# Designing a minibinder against a Pseudonocardia protein

Our target is a putative restriction endonuclease domain-containing protein from Pseudonocardia.

Target sequence: MDSQSVFDHEGPWTEAAYLALKHDGRVEVVDGTLLVGPGAGPRRARTIERMRAAVAEALPAGLVVRGPVPLRLGLDCLLMPDLVVTAAPAEGDEDGDAAVLDAAAALMVIEVVGSDHGATDRSFKLQLYARSRIPYSLLLDHDGPFAVTDMIIGGRYHEYARAGADETLLIEEPFRLELDLAELTAPEPAPPLPADSPEEGTETQVLPVVPTEDPPGQERSATA

Starting binder: MSILDIVQENAEILSVKIDDDGTLVALAIATVKNSKGEEVTILVFANIDEDGKIVSFRLLRRL

Folding the sequences together gives this model.
């Protein structure tokens, strides 16, 4: 009955009430109002993982890419960007156990969106990130595809790079990143021909572990 | 059943407008069951795709 617990709550949503939810979708809180979105479908999930890999490879020492993780933007205001670039955690107990990331820890937020995100929703979320003074934002629309980056100047976001379907997004801040949008959004490659020759001595396959622990709001991300 | 599916199956559209990018945005009510089996009515502001499916929503309030 976990999904139905969303309907138990009356009145403004608090951070504590939000964190107590168990659900299988994207759930965010904005100024006490609950926002519910879909979990990642296969195409969006694949694009997120390709983005994660590209960003992880480009990051300088001392930075890591994380997510999805709730990002606290203010009192009872938590969004869940697909990826967040932060300083690397100190050795010892892992920041991966943290239930919530404070906005002050975020250098860049990265969102992979599709046709299910209207222009009003995109603008609204950018305003929240800017209000929290997150220095950089990257939005990838996987349906275009197109990408836009923004940087904070005087408390507002200003676009500083963009790319369309046949282009490469190139930014130099906050770190050098090159993104080939066609590669990021390309369909799943055809499966290889059977890797196990039928020696039949290969009866057991270990499934690959997904690049991270992988449960963005759908179960199959935990297995790939 | 997802939260989106529960709302989709129970929603009554009150009004619809078209967003600047052609996305349909609807104000709707839904009568759903909470975790205790009680019927509750919620007011939502929903994004709807070209097939009429709710793809995301804000839960504005419980009525």
């Amino acid at each position: 009955m976990d999904s139905q617990s969303v309907f138990d709550h009356e009145g403004p949503w608090t951070e504590a009430a939000y964190l107590a939810l168990k659900h299988d979708g994207r759930v965010e809180v904005v100024d006490g109002t609950l926002l519910v979105g879909p979990g990642a479908g296969p195409r969006r999930a694949r694009t997120i993982e390709r983005m994660r890999a590209a960003v992880a490879e480009a990051l300088p020492a001392g930075l890591v890419v994380r997510g999805p993780v709730p990002l606290r933007l203010g009192l009872d205001c938590l969004l869940m960007p697909d990826l967040v670039v932060t300083a690397a955690p100190a050795e010892g107990d892992e920041d991966g156990d943290a239930a919530v990331l404070d906005a002050a820890a975020a250098l860049m937020v990265i969102e992979v969106v599709g046709s299910d995100h209207g222009a009003t929703d995109r603008s609204f979320k950018l305003q929240l990130y800017a209000r929290s003074r997150i220095p950089y934002s990257l939005l990838l629309d996987h349906d275009g595809p197109f990408a836009v980056t923004d940087m904070i100047i005087g408390g507002r976001y200003h676009e500083y790079a963009r790319a369309g379907a046949d282009e490469t997004l190139l930014i130099e801040e906050p770190f050098r990143l090159e993104l080939d949008l066609a590669e990021l959004t390309a369909p799943e490659p055809a499966p290889p021909l059977p890797a196990d020759s039928p020696e039949e001595g290969t009866e057991t396959q270990v499934l690959p572990v997904v690049p991270t622990e992988d449960p963005p709001g759908q179960e199959r991300s935990a297995t790939a | 059943m997802s939260i989106l599916d529960i709302v989709q199956e129970n929603a009554e559209i009150l009004s619809v407008k078209i967003d600047d990018d052609g996305t349909l945005v609807a104000l709707a009510i839904a009568t759903v069951k909470n975790s205790k089996g009680e019927e509750v009515t919620i007011l939502v502001f929903a994004n709807i795709d070209e097939d009429g499916k709710i793809v995301s929503f804000r839960l504005l309030r419980r009525l």

Every structure and outcome here comes from computation, and none has been checked by experiment.

## 1. N34→Y/S35→E

We begin with N34→Y/S35→E, which is predicted to destabilize the complex. In the starting binder, N34 on strand 2 rests against target F7 and D8, while the loop residue S35 touches target S5 and hydrogen-bonds to D8. The variant cannot be placed reliably, so we can only suspect crowding, or repulsion between glutamate and target D8. We keep the starting design.

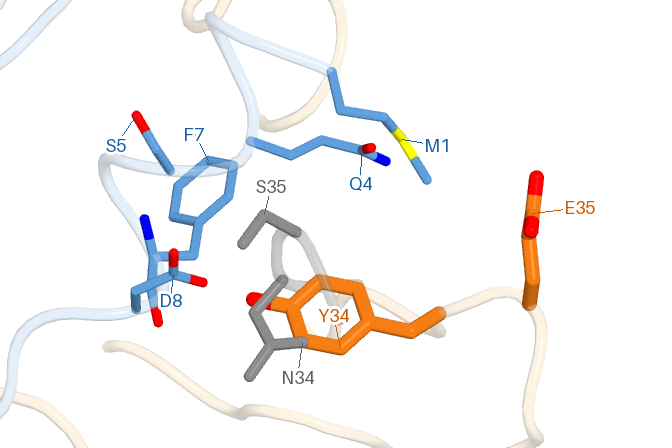
N34→Y/S35→E is overlaid on the earlier pose, with old side chains gray, new ones orange, and target residues including S5, F7 and D8 blue. Throughout, dashed lines are the polar contacts of just the one model drawn; a bond that most other predictions lack is treated as absent in the text.

## 2. V40→R/R58→P/L60→E

V40→R/R58→P/L60→E is computed to be strongly unfavorable. Binder V40 and L60 have little contact to lose, but R58 lies against target T33 and L35, and its neighbors on strand 4 form backbone hydrogen bonds with target L34 and V36. Proline could distort that pairing, though with three swaps and no dependable pose, this remains an inference.

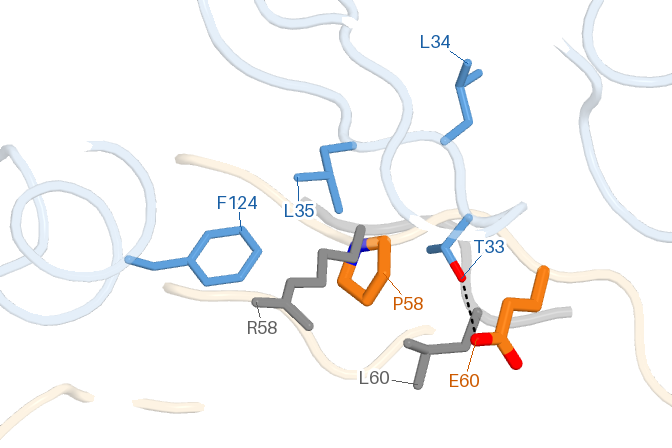
R58→P/L60→E is shown with target T33, L34, L35 and F124.

## 3. V7→I/N34→Y

A large destabilization is predicted for V7→I/N34→Y. Binder V7, on the helix, and N34 both touch target F7, and larger side chains may not fit around its ring. The new arrangement is uncertain. Tyrosine at 34 now appears in two unfavorable designs, but never alone.

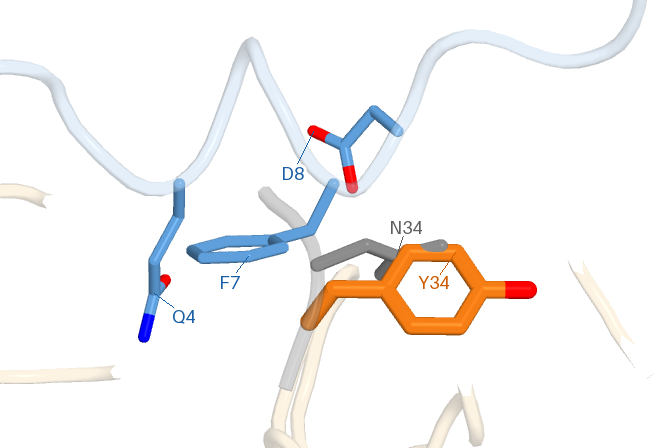
N34→Y appears beside target Q4, F7 and D8.

## 4. D21→G/V55→L/R58→F

D21→G/V55→L/R58→F is predicted to stabilize the complex greatly, and becomes the best design so far. Binder F58 keeps arginine's contacts with target T33 and L35 and adds V30 and F124. An aromatic ring plausibly suits this largely nonpolar patch better than a charge does.

Meanwhile, binder G21 gives up aspartate's contacts with target G118 and A119, L55 only brushes the region around target D116, and binder N47 loses its hydrogen bond to target D121. The ring is a tempting explanation, but we cannot separate the swaps, and all three carry forward.

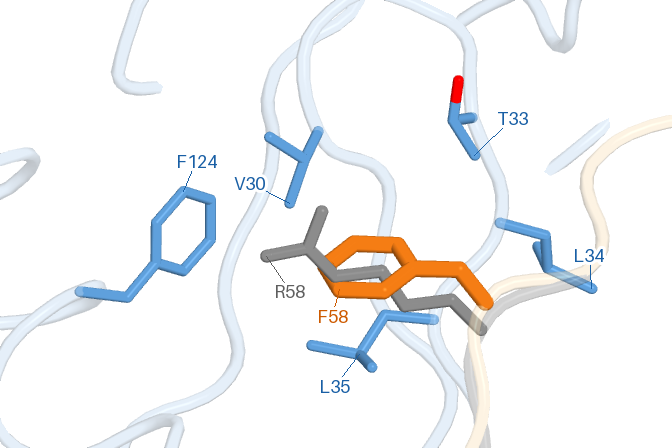
R58→F is shown among target V30, T33, L35 and F124.

## 5. T23→D/F58→Y

T23→D/F58→Y is computed to be favorable, so we carry both swaps forward. On binder strand 2, T23 touches and hydrogen-bonds to target T120. D23 instead sits against target G118 and A119 and bonds to the backbone of A119 and T120, a natural role for a carboxylate facing loop amides.

Binder Y58 retains target V30, T33 and L35 but not F124. Binder N47 regains its bond to target D121, while binder L4 leaves target G37 and P38. Either swap could supply the gain.

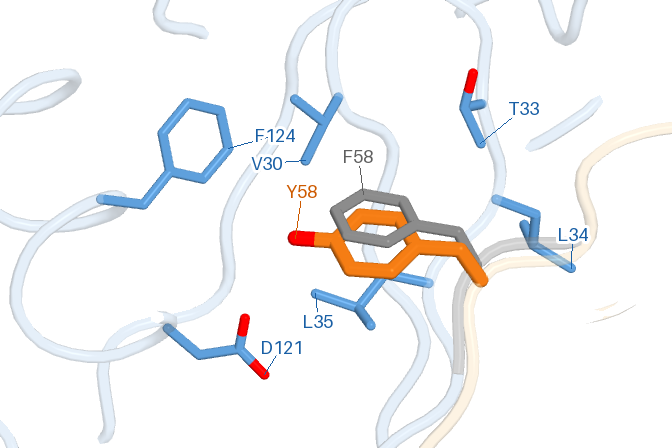
F58→Y is drawn with target V30, T33, L35, D121 and F124.

## 6. M1→Q/D19→N/Y58→K

Next comes M1→Q/D19→N/Y58→K, predicted to destabilize the complex severely. Binder positions 1 and 19 keep their hydrogen bonds to target S3 and T120, respectively. The visible difference is at 58, where lysine touches only target L35, abandoning V30 and T33. That makes the missing ring our leading suspect.

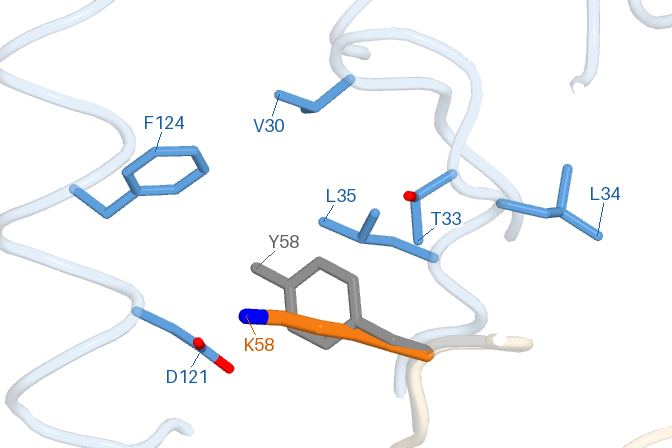
Y58→K appears with target V30, T33 and L35.

## 7. I6→V/D23→E/R61→K

For I6→V/D23→E/R61→K, the computed effect is strongly unfavorable. Binder V6 still touches target F7, and position 61 has no lasting contact either way. E23 keeps the backbone bond to target A119 but loses the one to T120, and binder N47 lets go of target D121. Glutamate may be too long for this loop, although these modest changes do not fully explain so large an effect.

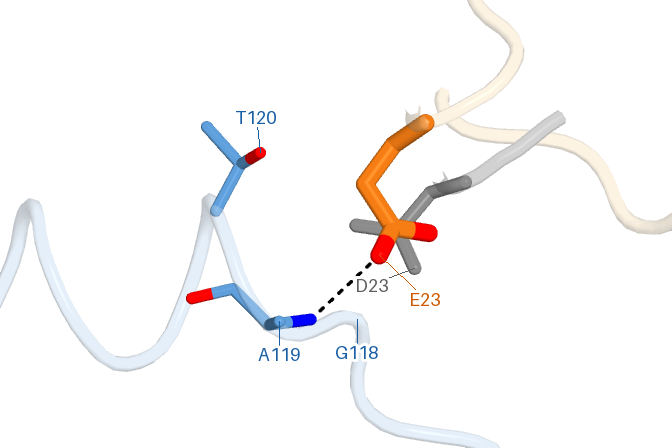
D23→E is shown beside target G118, A119 and T120.

## 8. I3→H/V40→M

I3→H/V40→M is predicted to destabilize the complex sharply. On the binder helix, I3 nestles against target S3, V6 and V36; histidine touches V6 and F7 instead. Binder M1 also loses its bond to target S3, and binder L59 its packing against target L34. Position 40 only grazes target F7 before and after, which points toward the more polar residue at 3.

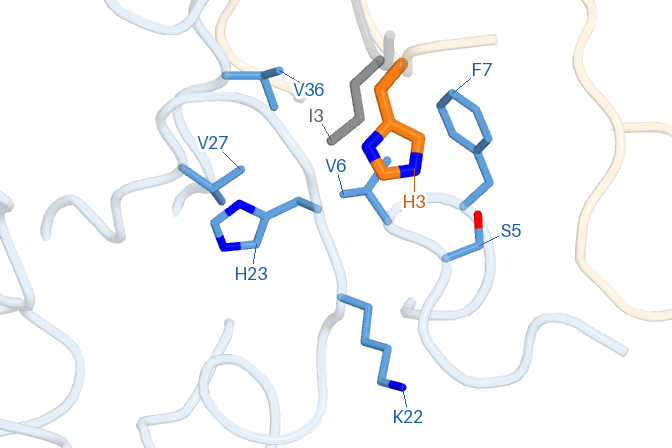
I3→H is drawn with target V6, F7 and V36.

## 9. I42→R/S56→D/L59→R

With I42→R/S56→D/L59→R, we get a design computed to be highly unfavorable. Binder I42, on strand 3, normally meets target F7, L59 lies against target L34, and S56 skims target D121 and residues V36 to P38. No trustworthy pose emerges for the variant. Two charges at nonpolar contacts and an acid near another acid could each be costly.

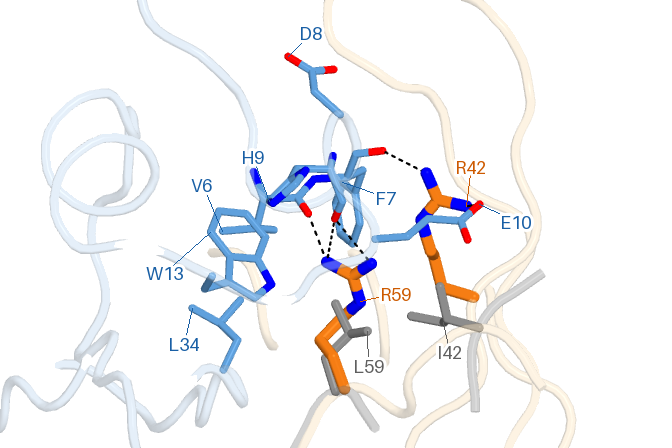
I42→R/L59→R appears with target V6, F7, W13 and L34.

## 10. I3→D/V40→L

The prediction for I3→D/V40→L is a large destabilization. Like histidine, binder D3 touches target V6 and F7 but loses S3 and V36, and the same binder M1 and L59 contacts disappear. Binder L40 gains firmer contact with target F7 without rescuing the design. Both polar replacements suggest that position 3 needs a hydrophobic side chain, though each comes with a swap at 40.

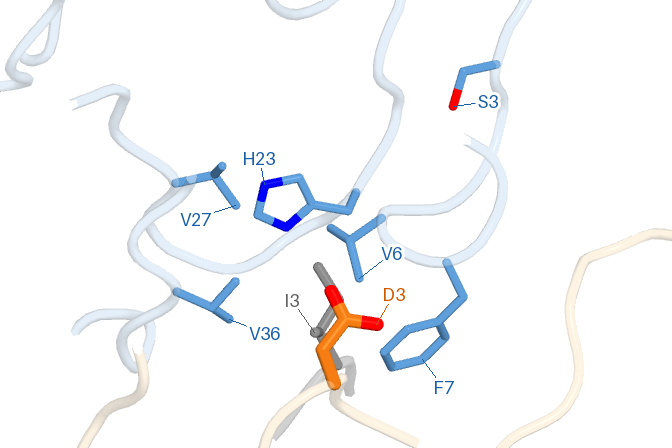
I3→D is shown with target S3, V6, F7 and V36.

## 11. S2→T/D23→I/S35→H

S2→T/D23→I/S35→H is computed to be very unfavorable. Isoleucine's side chain cannot hydrogen-bond, and binder position 23 loses its hold on target G118 through T120. Binder H35 stays against target Q4 and S5 but drops both bonds to D8. New contacts, including binder T2 with target D24, apparently cannot make up for two lost polar anchors.

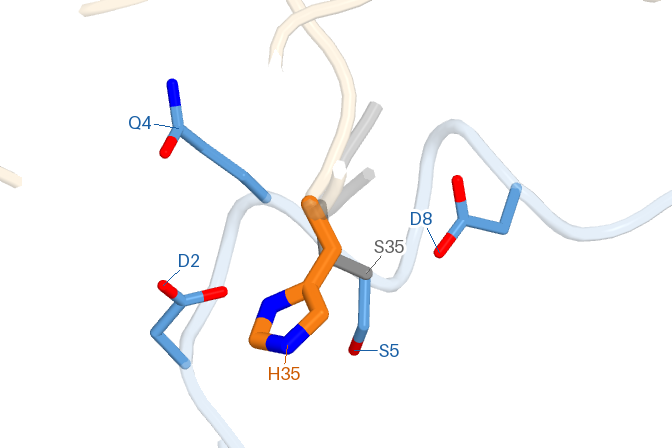
S35→H is drawn beside target D2, Q4, S5 and D8.

## 12. Y58→F/R62→Q

Now take Y58→F/R62→Q, predicted to destabilize the complex relative to the best design so far. Binder F58 recovers target F124, while binder Q62 keeps target E10 and adds a bond to the F7 backbone. However, binder M1 and N47 lose their bonds to target S3 and D121. Those losses may outweigh the gains, but this pair does not isolate tyrosine's hydroxyl.

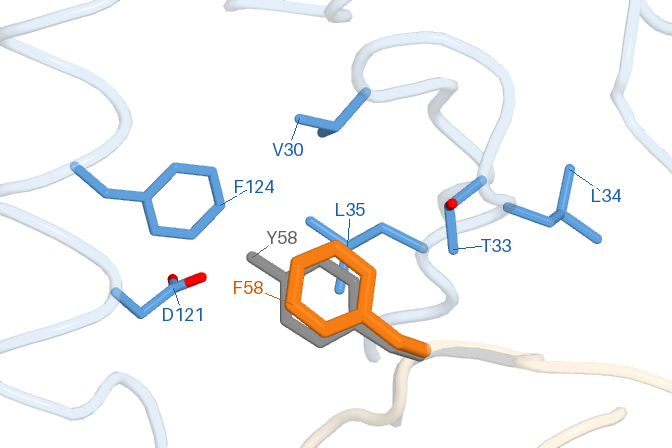
Y58→F appears with target V30, T33, L35, D121 and F124.

## 13. G21→L/K33→Y/R62→N

G21→L/K33→Y/R62→N is computed to be roughly neutral. Binder L21 trades glycine's backbone bond to target T120 for packing against A119 and T120. The backbone of binder Y33 bonds to target Q4, and binder N62 still touches target E10. Target D121 switches partners from binder N47 to S56. These exchanges seem to balance, and we do not adopt them.

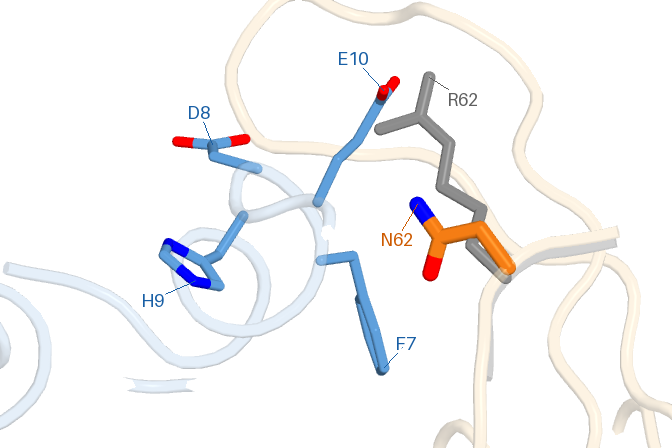
R62→N is shown with target F7, D8, H9 and E10.

## 14. V32→N/V40→F/Y58→R

V32→N/V40→F/Y58→R is predicted to destabilize the complex greatly. Binder N32 puts a polar amide where valine met target F7, binder F40 spreads across target F7, H9 and E10, and binder V7 loses touch with that target ring. Binder R58 keeps target T33 and L35 but misses V30. Disturbance at either nonpolar site could be responsible.

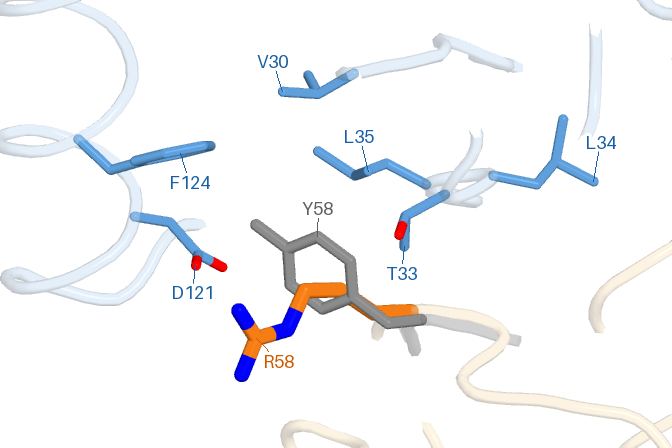
Y58→R is drawn among target V30, T33 and L35.

## 15. I42→V/N47→M

Predicted stability is essentially unchanged by I42→V/N47→M. Binder V42 is smaller but still nonpolar, and still reaches target F7. Also on strand 3, M47 exchanges the hydrogen bond to target D121 for packing against H117 and G118, suggesting that this bond is replaceable. The best design so far stands.

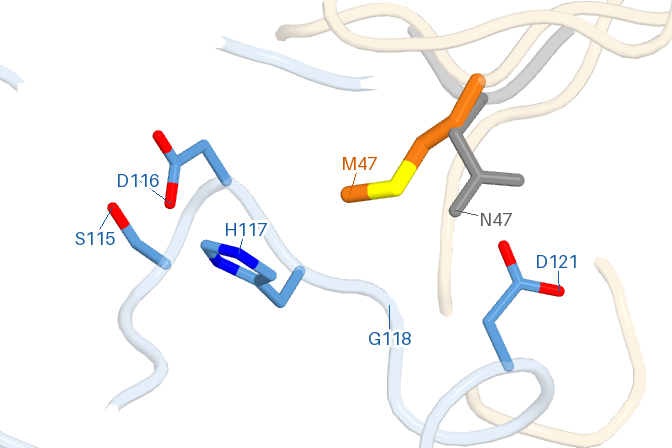
N47→M appears with target H117, G118 and D121.

## The best design and what the target favors

Design 5 is the best overall. It carries D21→G/T23→D/V55→L/R58→Y and is computed to be far more favorable than the start, with a confidently predicted interface.

Final binder: MSILDIVQENAEILSVKIDDGGDLVALAIATVKNSKGEEVTILVFANIDEDGKILSFYLLRRL

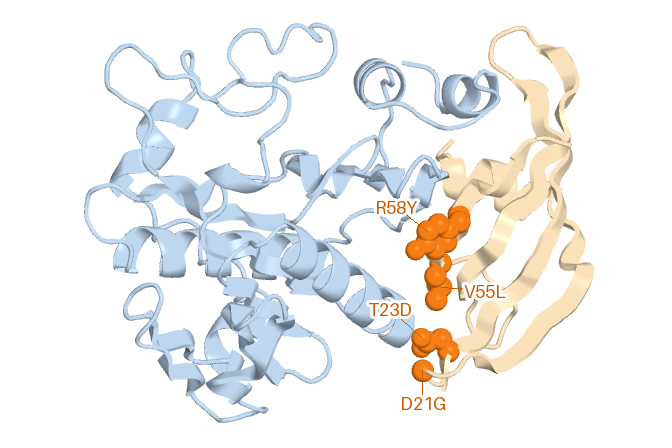
The final complex shows the target in pale blue, the binder in pale orange, and side chains that differ from the start as orange spheres.

So what does this target want? Because the swaps come in groups, our conclusions about single positions are inferences. The predictions favor a binder strand whose F57 and L59 pair with the backbone of target V36 and L34. Between them, they favor an aromatic residue at 58 covering target V30, T33 and L35.

They also favor nonpolar side chains at binder 3, against target V6 and V36, and at binder 6, 7, 32 and 42, around target F7. Short polar residues complete the interface: binder D23 for the backbone of target A119 and T120, and binder N34 and S35 beside target D8. Binder positions 21, 47 and 62 appear more tolerant.

The predictions argue against proline or a positive charge at binder 58, polar or charged residues at the nonpolar contacts, bulky residues at 34 and 35, and a longer or nonpolar replacement for D23.